Interviewer: A methionine sits on one of the target's helices, a greasy side chain with lysine and arginine nearby. The target is a polymerase beta nucleotidyltransferase domain-containing protein from the Parcubacteria group.

Its sequence is: MISVPLLSQEFAELASERGLVLGVLFGSQATGKTHAQSDIDIGFIAERRLGLREIAELQEELMTKTGYGNIELVDLKNAPPLLLKKVAEEGVLLYEQEVDLFNRFKVYSIKLYMEARPLYKLQGASIQSFIKRHA

The starting minibinder is: SIEIFIKVLDGLFMGEEPSDEEIEELRKEIVSEGGAEAYLRLMDEEALKDFLFIIEIIRENGLFEDPEVLDEFIDAVEDEIEEVESQ

Co-folded model of the target and the binder:
């Protein structure tokens, strides 16, 4: 069993040193649907864009500090809308630099997902109406 | 139209309060001809639940100046979800 308080504490220390503004646990560890060898998925936002090498270094440091061997960091600024929605809906907050930052992230993420998909149950009916009017 | 809601949500993500003009346009959309109910009936169940999720976050965290407008909208969305689920 992982300790969310430990993750939160170690992430927050790393965040103050490295310019991270948001950390969110998601995936199987956040939902409790874990198996042996389940990864620890952590989404983050940083003040500046981090390269793949910097992200790998953060991963290693966090694994060392927590003692957990399967931490995967995901840059939420580069995540697709469906992943953002997943993080918004099931995520457990580890760290936010400002009050309500995670709440604003949730609003943005769901909004972005809604913009990316059709919202209407009548799309098929609309097509059929067009066909009938022009048949 | 959902467009004013999307515009207001985008601003809130940037840390911006909606303008008086945007609030007034939002009120018109909720209470005007066709009303919120007419727009909600076009949305599928997933979209309704996503919309409710967003509105509840905005309401619970004080991200909108007029909570009575949000409460009316929440009630309308919840009623439509219940109607869809009963079919």
């Amino acid at each position: 069993m992982i300790s969310v308080p430990l993750l939160s504490q170690e992430f927050a220390e790393l965040a103050s040193e490295r310019g991270l503004v948001l950390g969110v646990l998601f995936g199987s560890q956040a939902t409790g649907k874990t198996h042996a060898q389940s990864d620890i998925d952590i989404g983050f936002i940083a003040e500046r864009r981090l390269g793949l090498r910097e992200i790998a270094e953060l991963q290693e440091e966090l694994m060392t500090k927590t003692g957990y061997g399967n931490i995967e960091l995901v840059d939420l600024k580069n995540a697709p809308p469906l992943l953002l929605k997943k993080v918004a809906e099931e995520g457990v907050l580890l760290y936010e630099q400002e009050v309500d930052l995670f709440n604003r992230f949730k609003v943005y993420s769901i909004k972005l997902y809604m913009e990316a998909r059709p919202l209407y149950k009548l799309q098929g009916a609309s097509i059929q109406s067009f066909i009938k009017r022009h048949a | 139209s959902i467009e004013i809601f999307i515009k207001v949500l985008d601003g809130l993500f940037m840390g911006e309060e909606p303008s008086d003009e945007e609030i007034e346009e939002l009120r018109k959309e909720i209470v005007s001809e066709g009303g919120a109910e007419a727009y909600l009936r076009l949305m599928d169940e997933e979209a309704l639940k996503d919309f409710l999720f967003i509105i509840e976050i905005i309401r619970e965290n004080g991200l909108f100046e007029d909570p009575e407008v949000l409460d009316e909208f929440i009630d309308a969305v919840e009623d439509e979800i219940e109607e869809v689920e009963s079919q």

How do they meet?

Designer: All structures and binding effects here are calculated, not measured. That methionine, Met114, forms a hydrophobic strip on the target with Val107 and Ile110. The binder lays its first and fourth helices along it, while its third helix and the following loop meet the target's loop from Arg117 to Lys121.

Interviewer: The first candidate is I6F+F51M. On the binder, Ile6 in helix 1 touches the target's Lys111, and Phe51 in helix 4 touches Met114.

Designer: Predicted binding is stronger. Phe6 keeps Lys111 and reaches the target's Met114, Glu115 and Leu119, while Met51 still meets Met114. The ring probably covers more surface, though either mutation could be responsible. This becomes the working design.

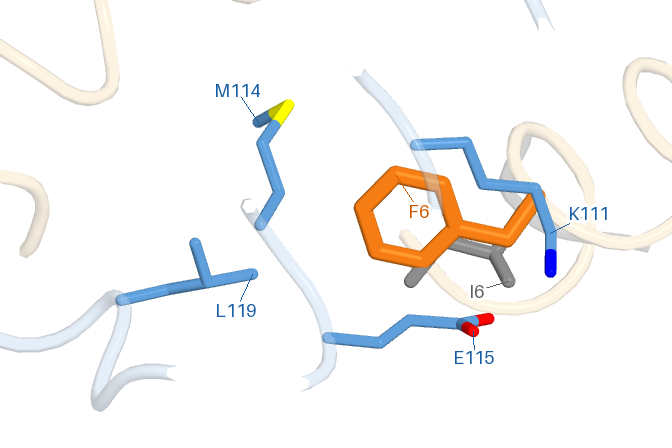
I6F near Lys111, Met114, Glu115 and Leu119, with the old side chain gray, the new one orange and target residues blue. These views use one predicted model apiece and draw its polar contacts as dashes; the description keeps to bonds found in a majority of the models.

Interviewer: What about Y39E+L42I, in helix 3? Both old residues rest against the target's Tyr120, and Leu42 forms a backbone hydrogen bond with Lys121.

Designer: Predicted affinity increases, so both carry forward. Ile42 preserves those contacts, and Glu39 adds a hydrogen bond to Tyr120, which may help, although Phe6 loses the target's Leu119.

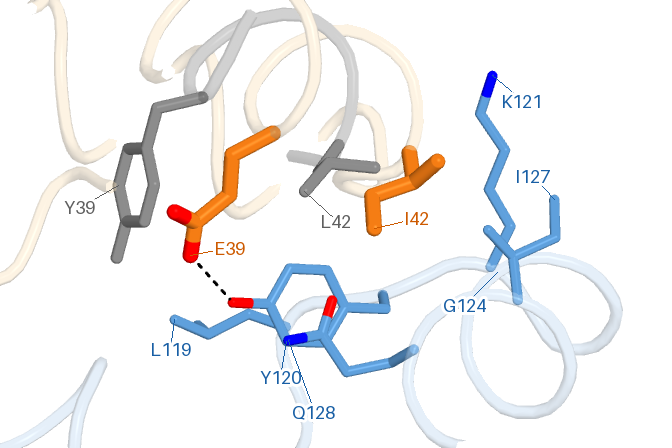
Y39E+L42I beside the target's Tyr120 and Lys121.

Interviewer: Next is F13W+E39D+A47F. Phe13 lies against the target's Arg104 and Tyr108, Glu39 bonds to Tyr120, and Ala47, in helix 4, touches Leu119.

Designer: Predicted binding is essentially unchanged, and the working design stays. Trp13 adds the target's Phe105, the shorter Asp39 lets go of Tyr120, and Phe47 switches to Met114. The binder's Asp44 also loses its backbone bond to Leu119. Gains and losses may cancel.

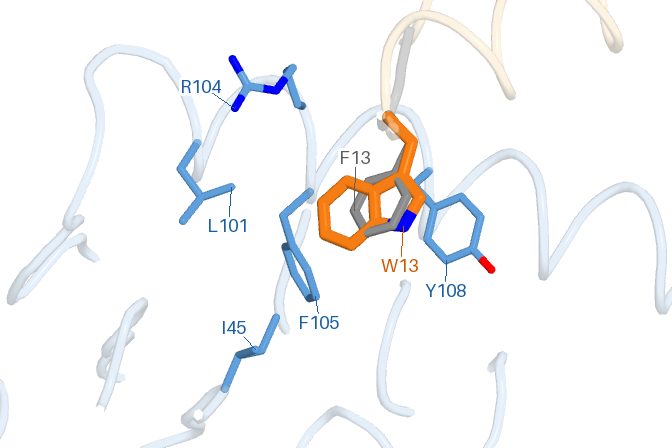
F13W among the target's Arg104, Phe105 and Tyr108.

Interviewer: And D50V+F53L, in helix 4? Asp50 forms a salt bridge with the target's Lys85, touches Ile110 and Met114, and sits near the like-charged Glu89. Phe53 contacts Glu89 and Ile110.

Designer: It is strongly disfavored by the calculation, which finds no reliable placement for the binder. Valine cannot pair with lysine and leucine offers less surface than phenylalanine, so either could contribute.

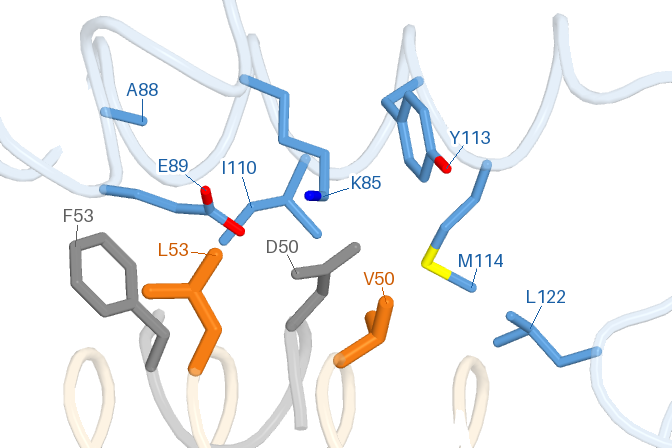
D50V+F53L near the target's Lys85, Glu89 and Ile110.

Interviewer: Then F13M+I57L+L63V. Phe13 meets the target's Arg104 and Tyr108. Ile57, in helix 4, meets Asn103, Lys106 and Val107, and the loop residue Leu63 meets Asp100 and Asn103.

Designer: Predicted binding is much weaker. Met13 keeps only Tyr108, Leu57 loses Asn103, and Val63 makes no lasting contact. The binder's Ile58 also leaves Val107. Packing seems to thin across this end of the site.

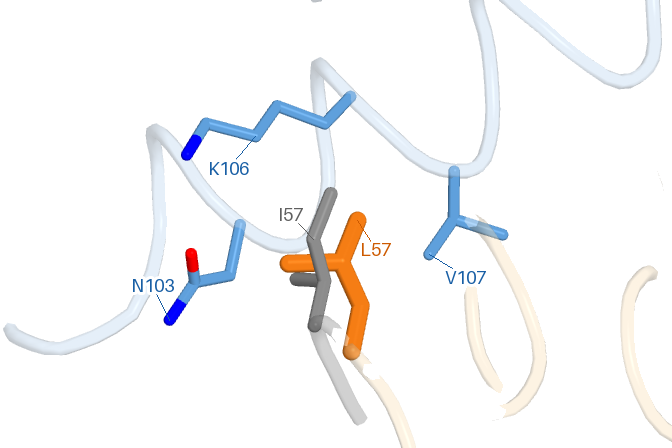
I57L beside the target's Asn103, Lys106 and Val107.

Interviewer: What happens with L9P+I57K? Leu9, in helix 1, touches the target's Val107 and Lys111, and Ile57 shares Val107 with it.

Designer: Predicted affinity decreases sharply, and the binding position becomes uncertain. Proline tends to break helices, and Lys57 would bring positive charge next to the target's Lys106.

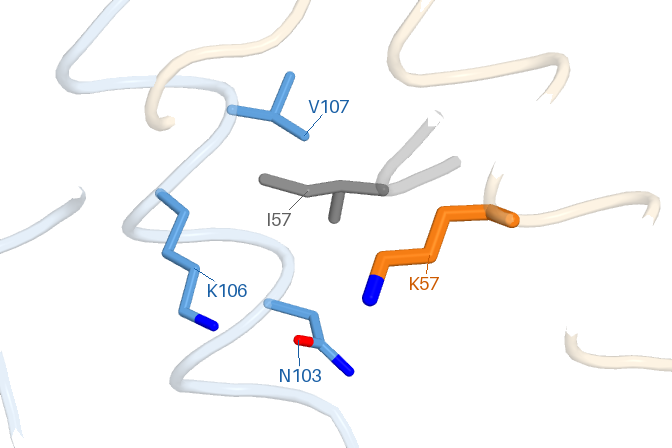
I57K, overlaid on the earlier pose, near the target's Asn103, Lys106 and Val107.

Interviewer: Consider A47M+N61Y. Ala47 touches the target's Leu119, and Asn61, in helix 4, hydrogen-bonds to Asn103.

Designer: Predicted binding is reduced. Met47 adds Met114, but Tyr61 touches Asn103 without the hydrogen bond. The binder's Glu39 loses its bond to Tyr120, and Ile42 loses both Tyr120 and Lys121. Extra bulk may be displacing helix 3.

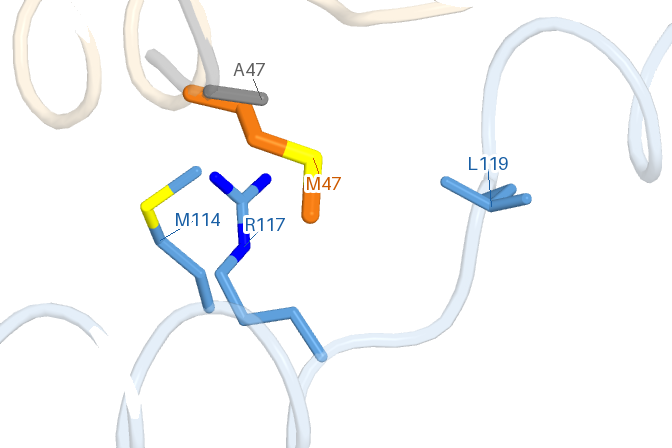
A47M near the target's Met114, Arg117 and Leu119.

Interviewer: How does D50S fare, replacing the aspartate that pairs with the target's Lys85 and touches Ile110 and Met114?

Designer: This mutation is predicted to diminish binding. Ser50 retains only Met114, and the binder's Glu46 loses its salt bridge to Arg117. The aspartate's attraction to Lys85 and its packing apparently outweigh any repulsion from Glu89.

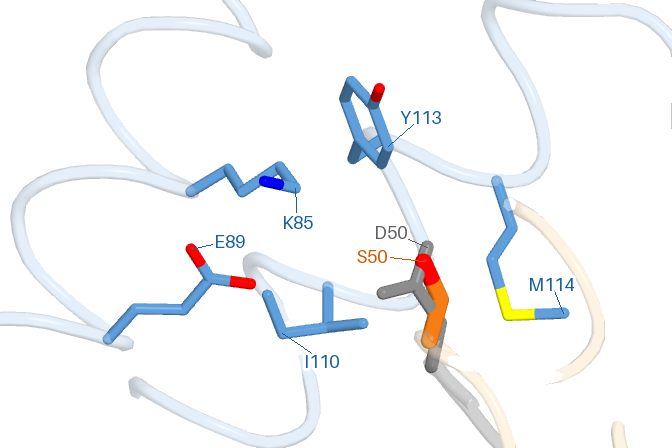
D50S near the target's Lys85, Glu89 and Met114.

Interviewer: What about A76L? Ala76, in helix 5, has no regular contact with the target.

Designer: The calculation favors it, and it joins the working design. Leu76 makes no regular contact either, though the binder's Glu46 now packs against the target's Tyr113. The contacts don't really explain the gain; better internal packing is one possibility.

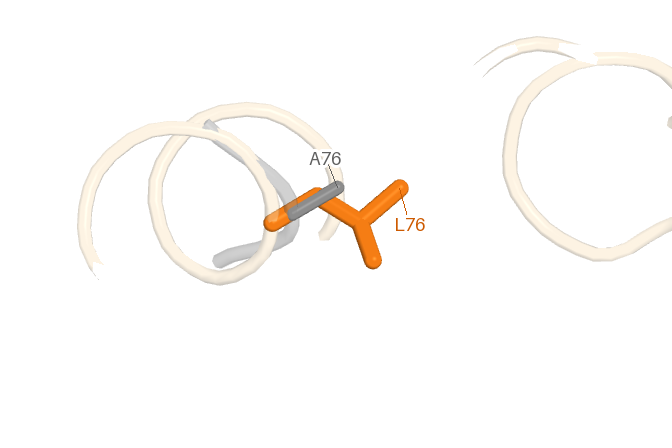
A76L, with no target residue close enough to be drawn.

Interviewer: Now I42V+M43E+D50M. Ile42 holds the target's Tyr120 and Lys121, the loop residue Met43 touches Leu119 and Tyr120, and Asp50 pairs with Lys85.

Designer: Predicted binding is far weaker, with no dependable docking. Met50 cannot form the salt bridge, and Glu43 would put charge against a greasy patch, but their effects can't be separated.

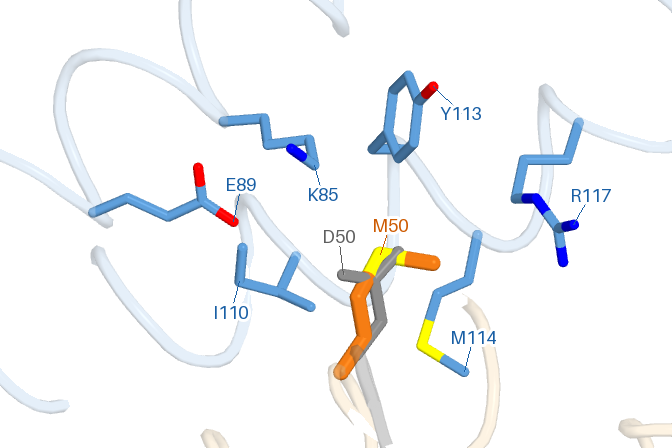
D50M near the target's Lys85, Ile110 and Met114.

Interviewer: Take L12E+E46L+D50L. Leu12's backbone bonds to the target's Arg104. Glu46, in helix 4, forms salt bridges with Lys85 and Arg117 and a hydrogen bond with Tyr113. Asp50 shares Lys85.

Designer: The set is predicted to diminish binding greatly, and no convincing complex emerges. The leucines probably leave that positive patch without acidic partners.

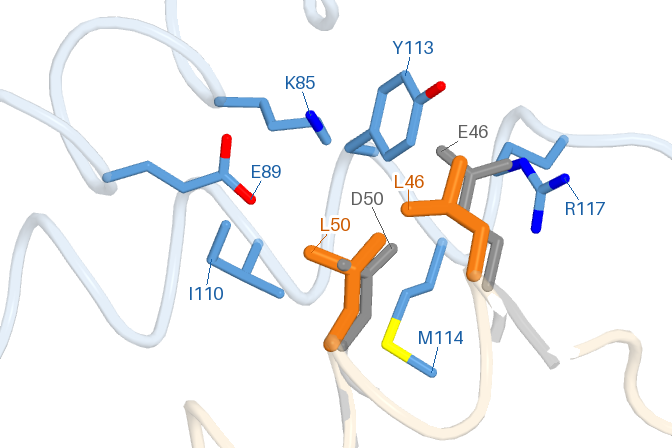
E46L+D50L near the target's Lys85, Tyr113 and Arg117.

Interviewer: And D10P+I42D? Asp10, in helix 1, pairs with the target's Lys111, while Ile42 rests on Tyr120 and bonds to Lys121.

Designer: Predicted affinity decreases steeply. Pro10 only grazes Val107, and Asp42 has no consistent contact. The binder's Glu39, Arg41 and Met43 also lose contacts with the target loop. Two separate anchors seem to give way together.

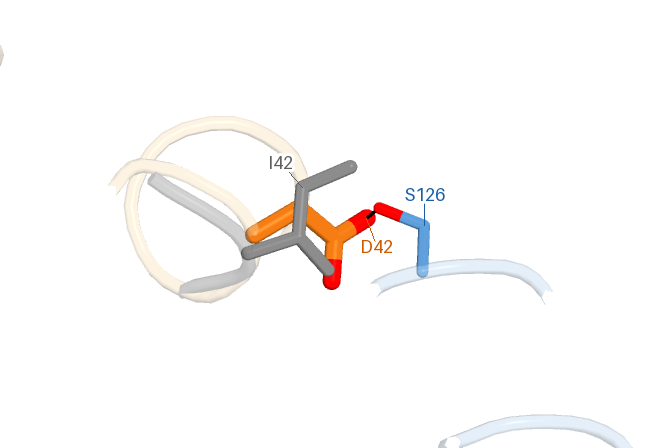
I42D near the target's Ser126, with the old binder overlaid on the new pose.

Interviewer: Next, A47L+E80F. Ala47 sits against the target's Leu119, and Glu80, in helix 5, just brushes Lys121.

Designer: Predicted binding is weaker. Leu47 meets Met114 and Arg117 instead, and Phe80 finds no stable partner. Helix 3 loses contacts with Tyr120 and Lys121. Each larger residue at position 47 has coincided with lost loop contacts, which suggests crowding, though none comes alone.

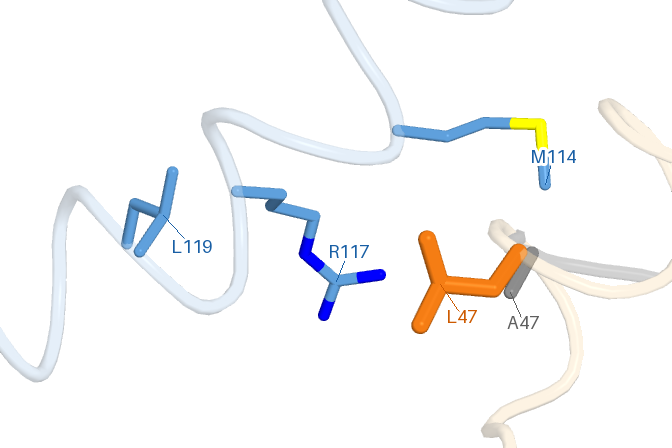
A47L near the target's Met114, Arg117 and Leu119.

Interviewer: What of L9K+E46L? Leu9 covers the target's Val107 and Lys111, and Glu46 links Lys85, Tyr113 and Arg117.

Designer: The pair is heavily disfavored by the calculation, leaving the binder's placement unresolved. Lys9 would face another lysine, and Leu46 cannot replace the glutamate's polar bonds.

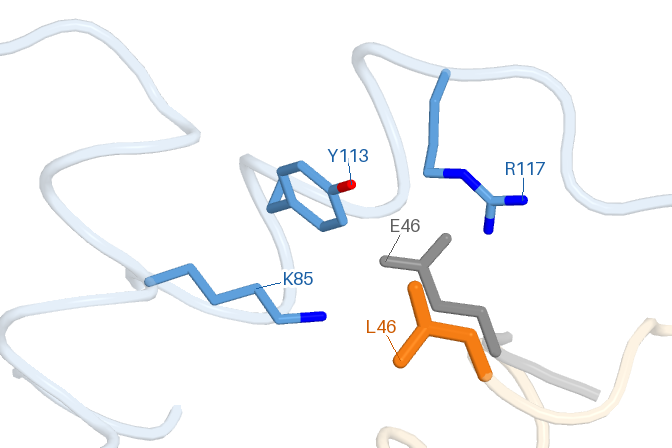
E46L, overlaid on the earlier pose, near the target's Lys85, Tyr113 and Arg117.

Interviewer: And I57F, where isoleucine touches the target's Asn103, Lys106 and Val107?

Designer: Predicted binding is greatly reduced. Phe57 trades Lys106 for Arg104, and the changes spread: the binder's Leu9 loses Val107, Glu46 its bond to Tyr113, and Phe53 its contact with Glu89. Despite some new packing, the ring appears too large and shifts the binder.

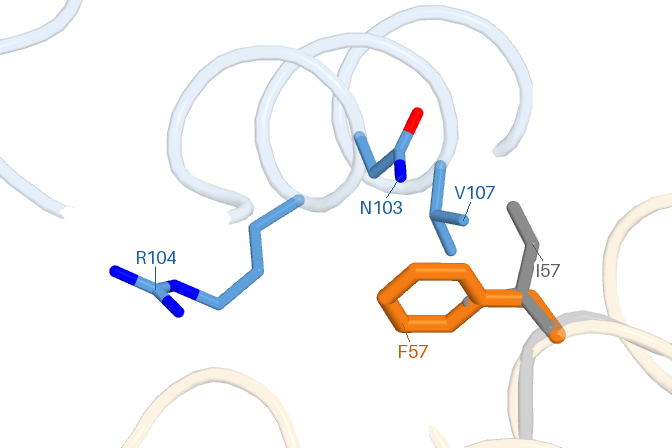
I57F near the target's Asn103, Arg104 and Val107, with the old binder overlaid on the new pose.

Interviewer: Then L26I+I57V+E65D. Leu26, in helix 2, and Glu65, in a loop, have no persistent target contacts. Ile57 again meets Asn103, Lys106 and Val107.

Designer: Predicted binding is improved, and all three enter the working design. Val57 keeps Asn103 and Val107, while the binder's Phe53 picks up Lys106 and Ile54 reaches Lys111. A smaller residue may let helix 4 settle closer. Ile26 and Asp65 stay off the interface but could contribute.

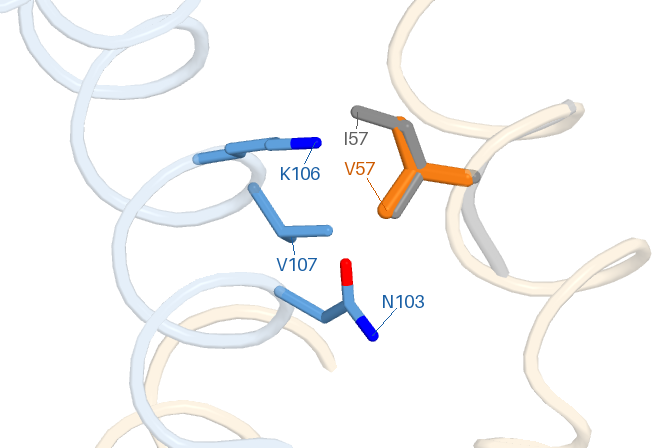
I57V beside the target's Asn103, Lys106 and Val107.

Interviewer: How about D10Q+E46K? Asp10 pairs with the target's Lys111, and Glu46 with Lys85 and Arg117.

Designer: Predicted affinity decreases markedly, without a trustworthy bound arrangement. Glutamine removes one negative charge and lysine reverses another, probably turning attraction into repulsion.

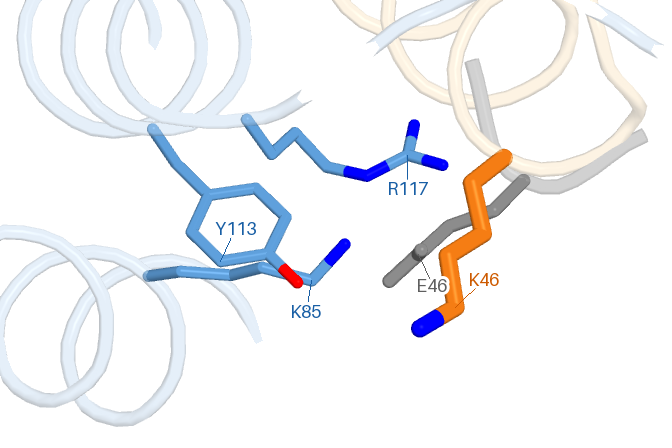
E46K, overlaid on the earlier pose, near the target's Lys85, Tyr113 and Arg117.

Interviewer: And G15P+D50F? Gly15, in a loop, lightly touches the target's Arg104, and Asp50 pairs with Lys85 beside Ile110 and Met114.

Designer: Predicted binding is much weaker, and the model cannot place the binder with confidence. Phe50 gives up the charge, like every replacement there, and proline may strain the loop.

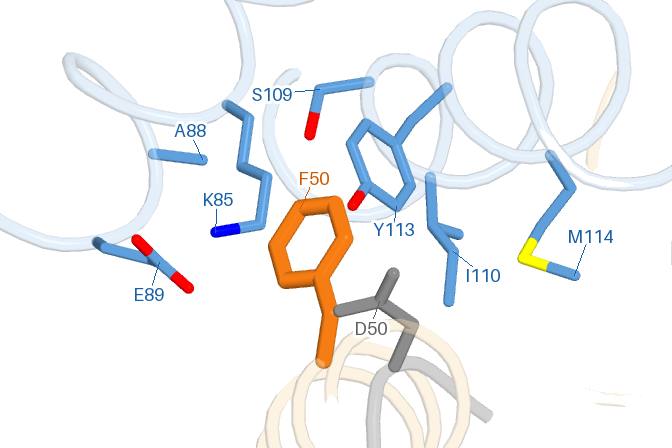
D50F near the target's Lys85, Glu89 and Ile110.

Interviewer: Which design comes out best overall?

Designer: The one carrying I6F+L26I+Y39E+L42I+F51M+I57V+E65D+A76L. Its predicted binding is far stronger than the starting design's, and its interface is modelled confidently.

Its sequence is: SIEIFFKVLDGLFMGEEPSDEEIEEIRKEIVSEGGAEAELRIMDEEALKDMLFIIEVIRENGLFDDPEVLDEFIDLVEDEIEEVESQ

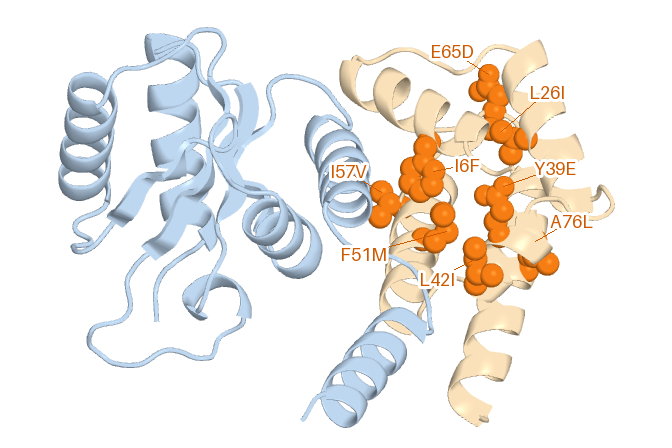
The final complex, with the target pale blue, the binder pale orange and the changed side chains as orange spheres.

Interviewer: So what does this target want from a binder?

Designer: The predictions favor a hydrophobic center edged with acids. The binder's Phe6, Leu9, Met51, Phe53, Ile54 and Ile58 cover the target's strip around Val107, Ile110 and Met114, and an aromatic residue at binder position 13 meets Arg104, Phe105 and Tyr108. Position 57 appears to suit a compact, branched side chain such as valine, with Asn61 and Leu63 nearby holding the target's Asn103.

Around that center, the binder's Asp10 pairs with Lys111, Asp44 with Arg117, Glu46 with Lys85 and Arg117, Asp50 with Lys85, and Glu80 with Lys121. A hydrophobic residue at binder position 42 rests on Tyr120 while backbone hydrogen bonds secure the target's loop, and alanine at 47 seems to leave room for them.

The clearest things to avoid, each supported by a single mutation, are giving up Asp50 and putting a bulky ring at 57. Combined mutations also argue against removing the acid at 46, introducing charge at 9, 42 or 57, and placing proline in helix 1.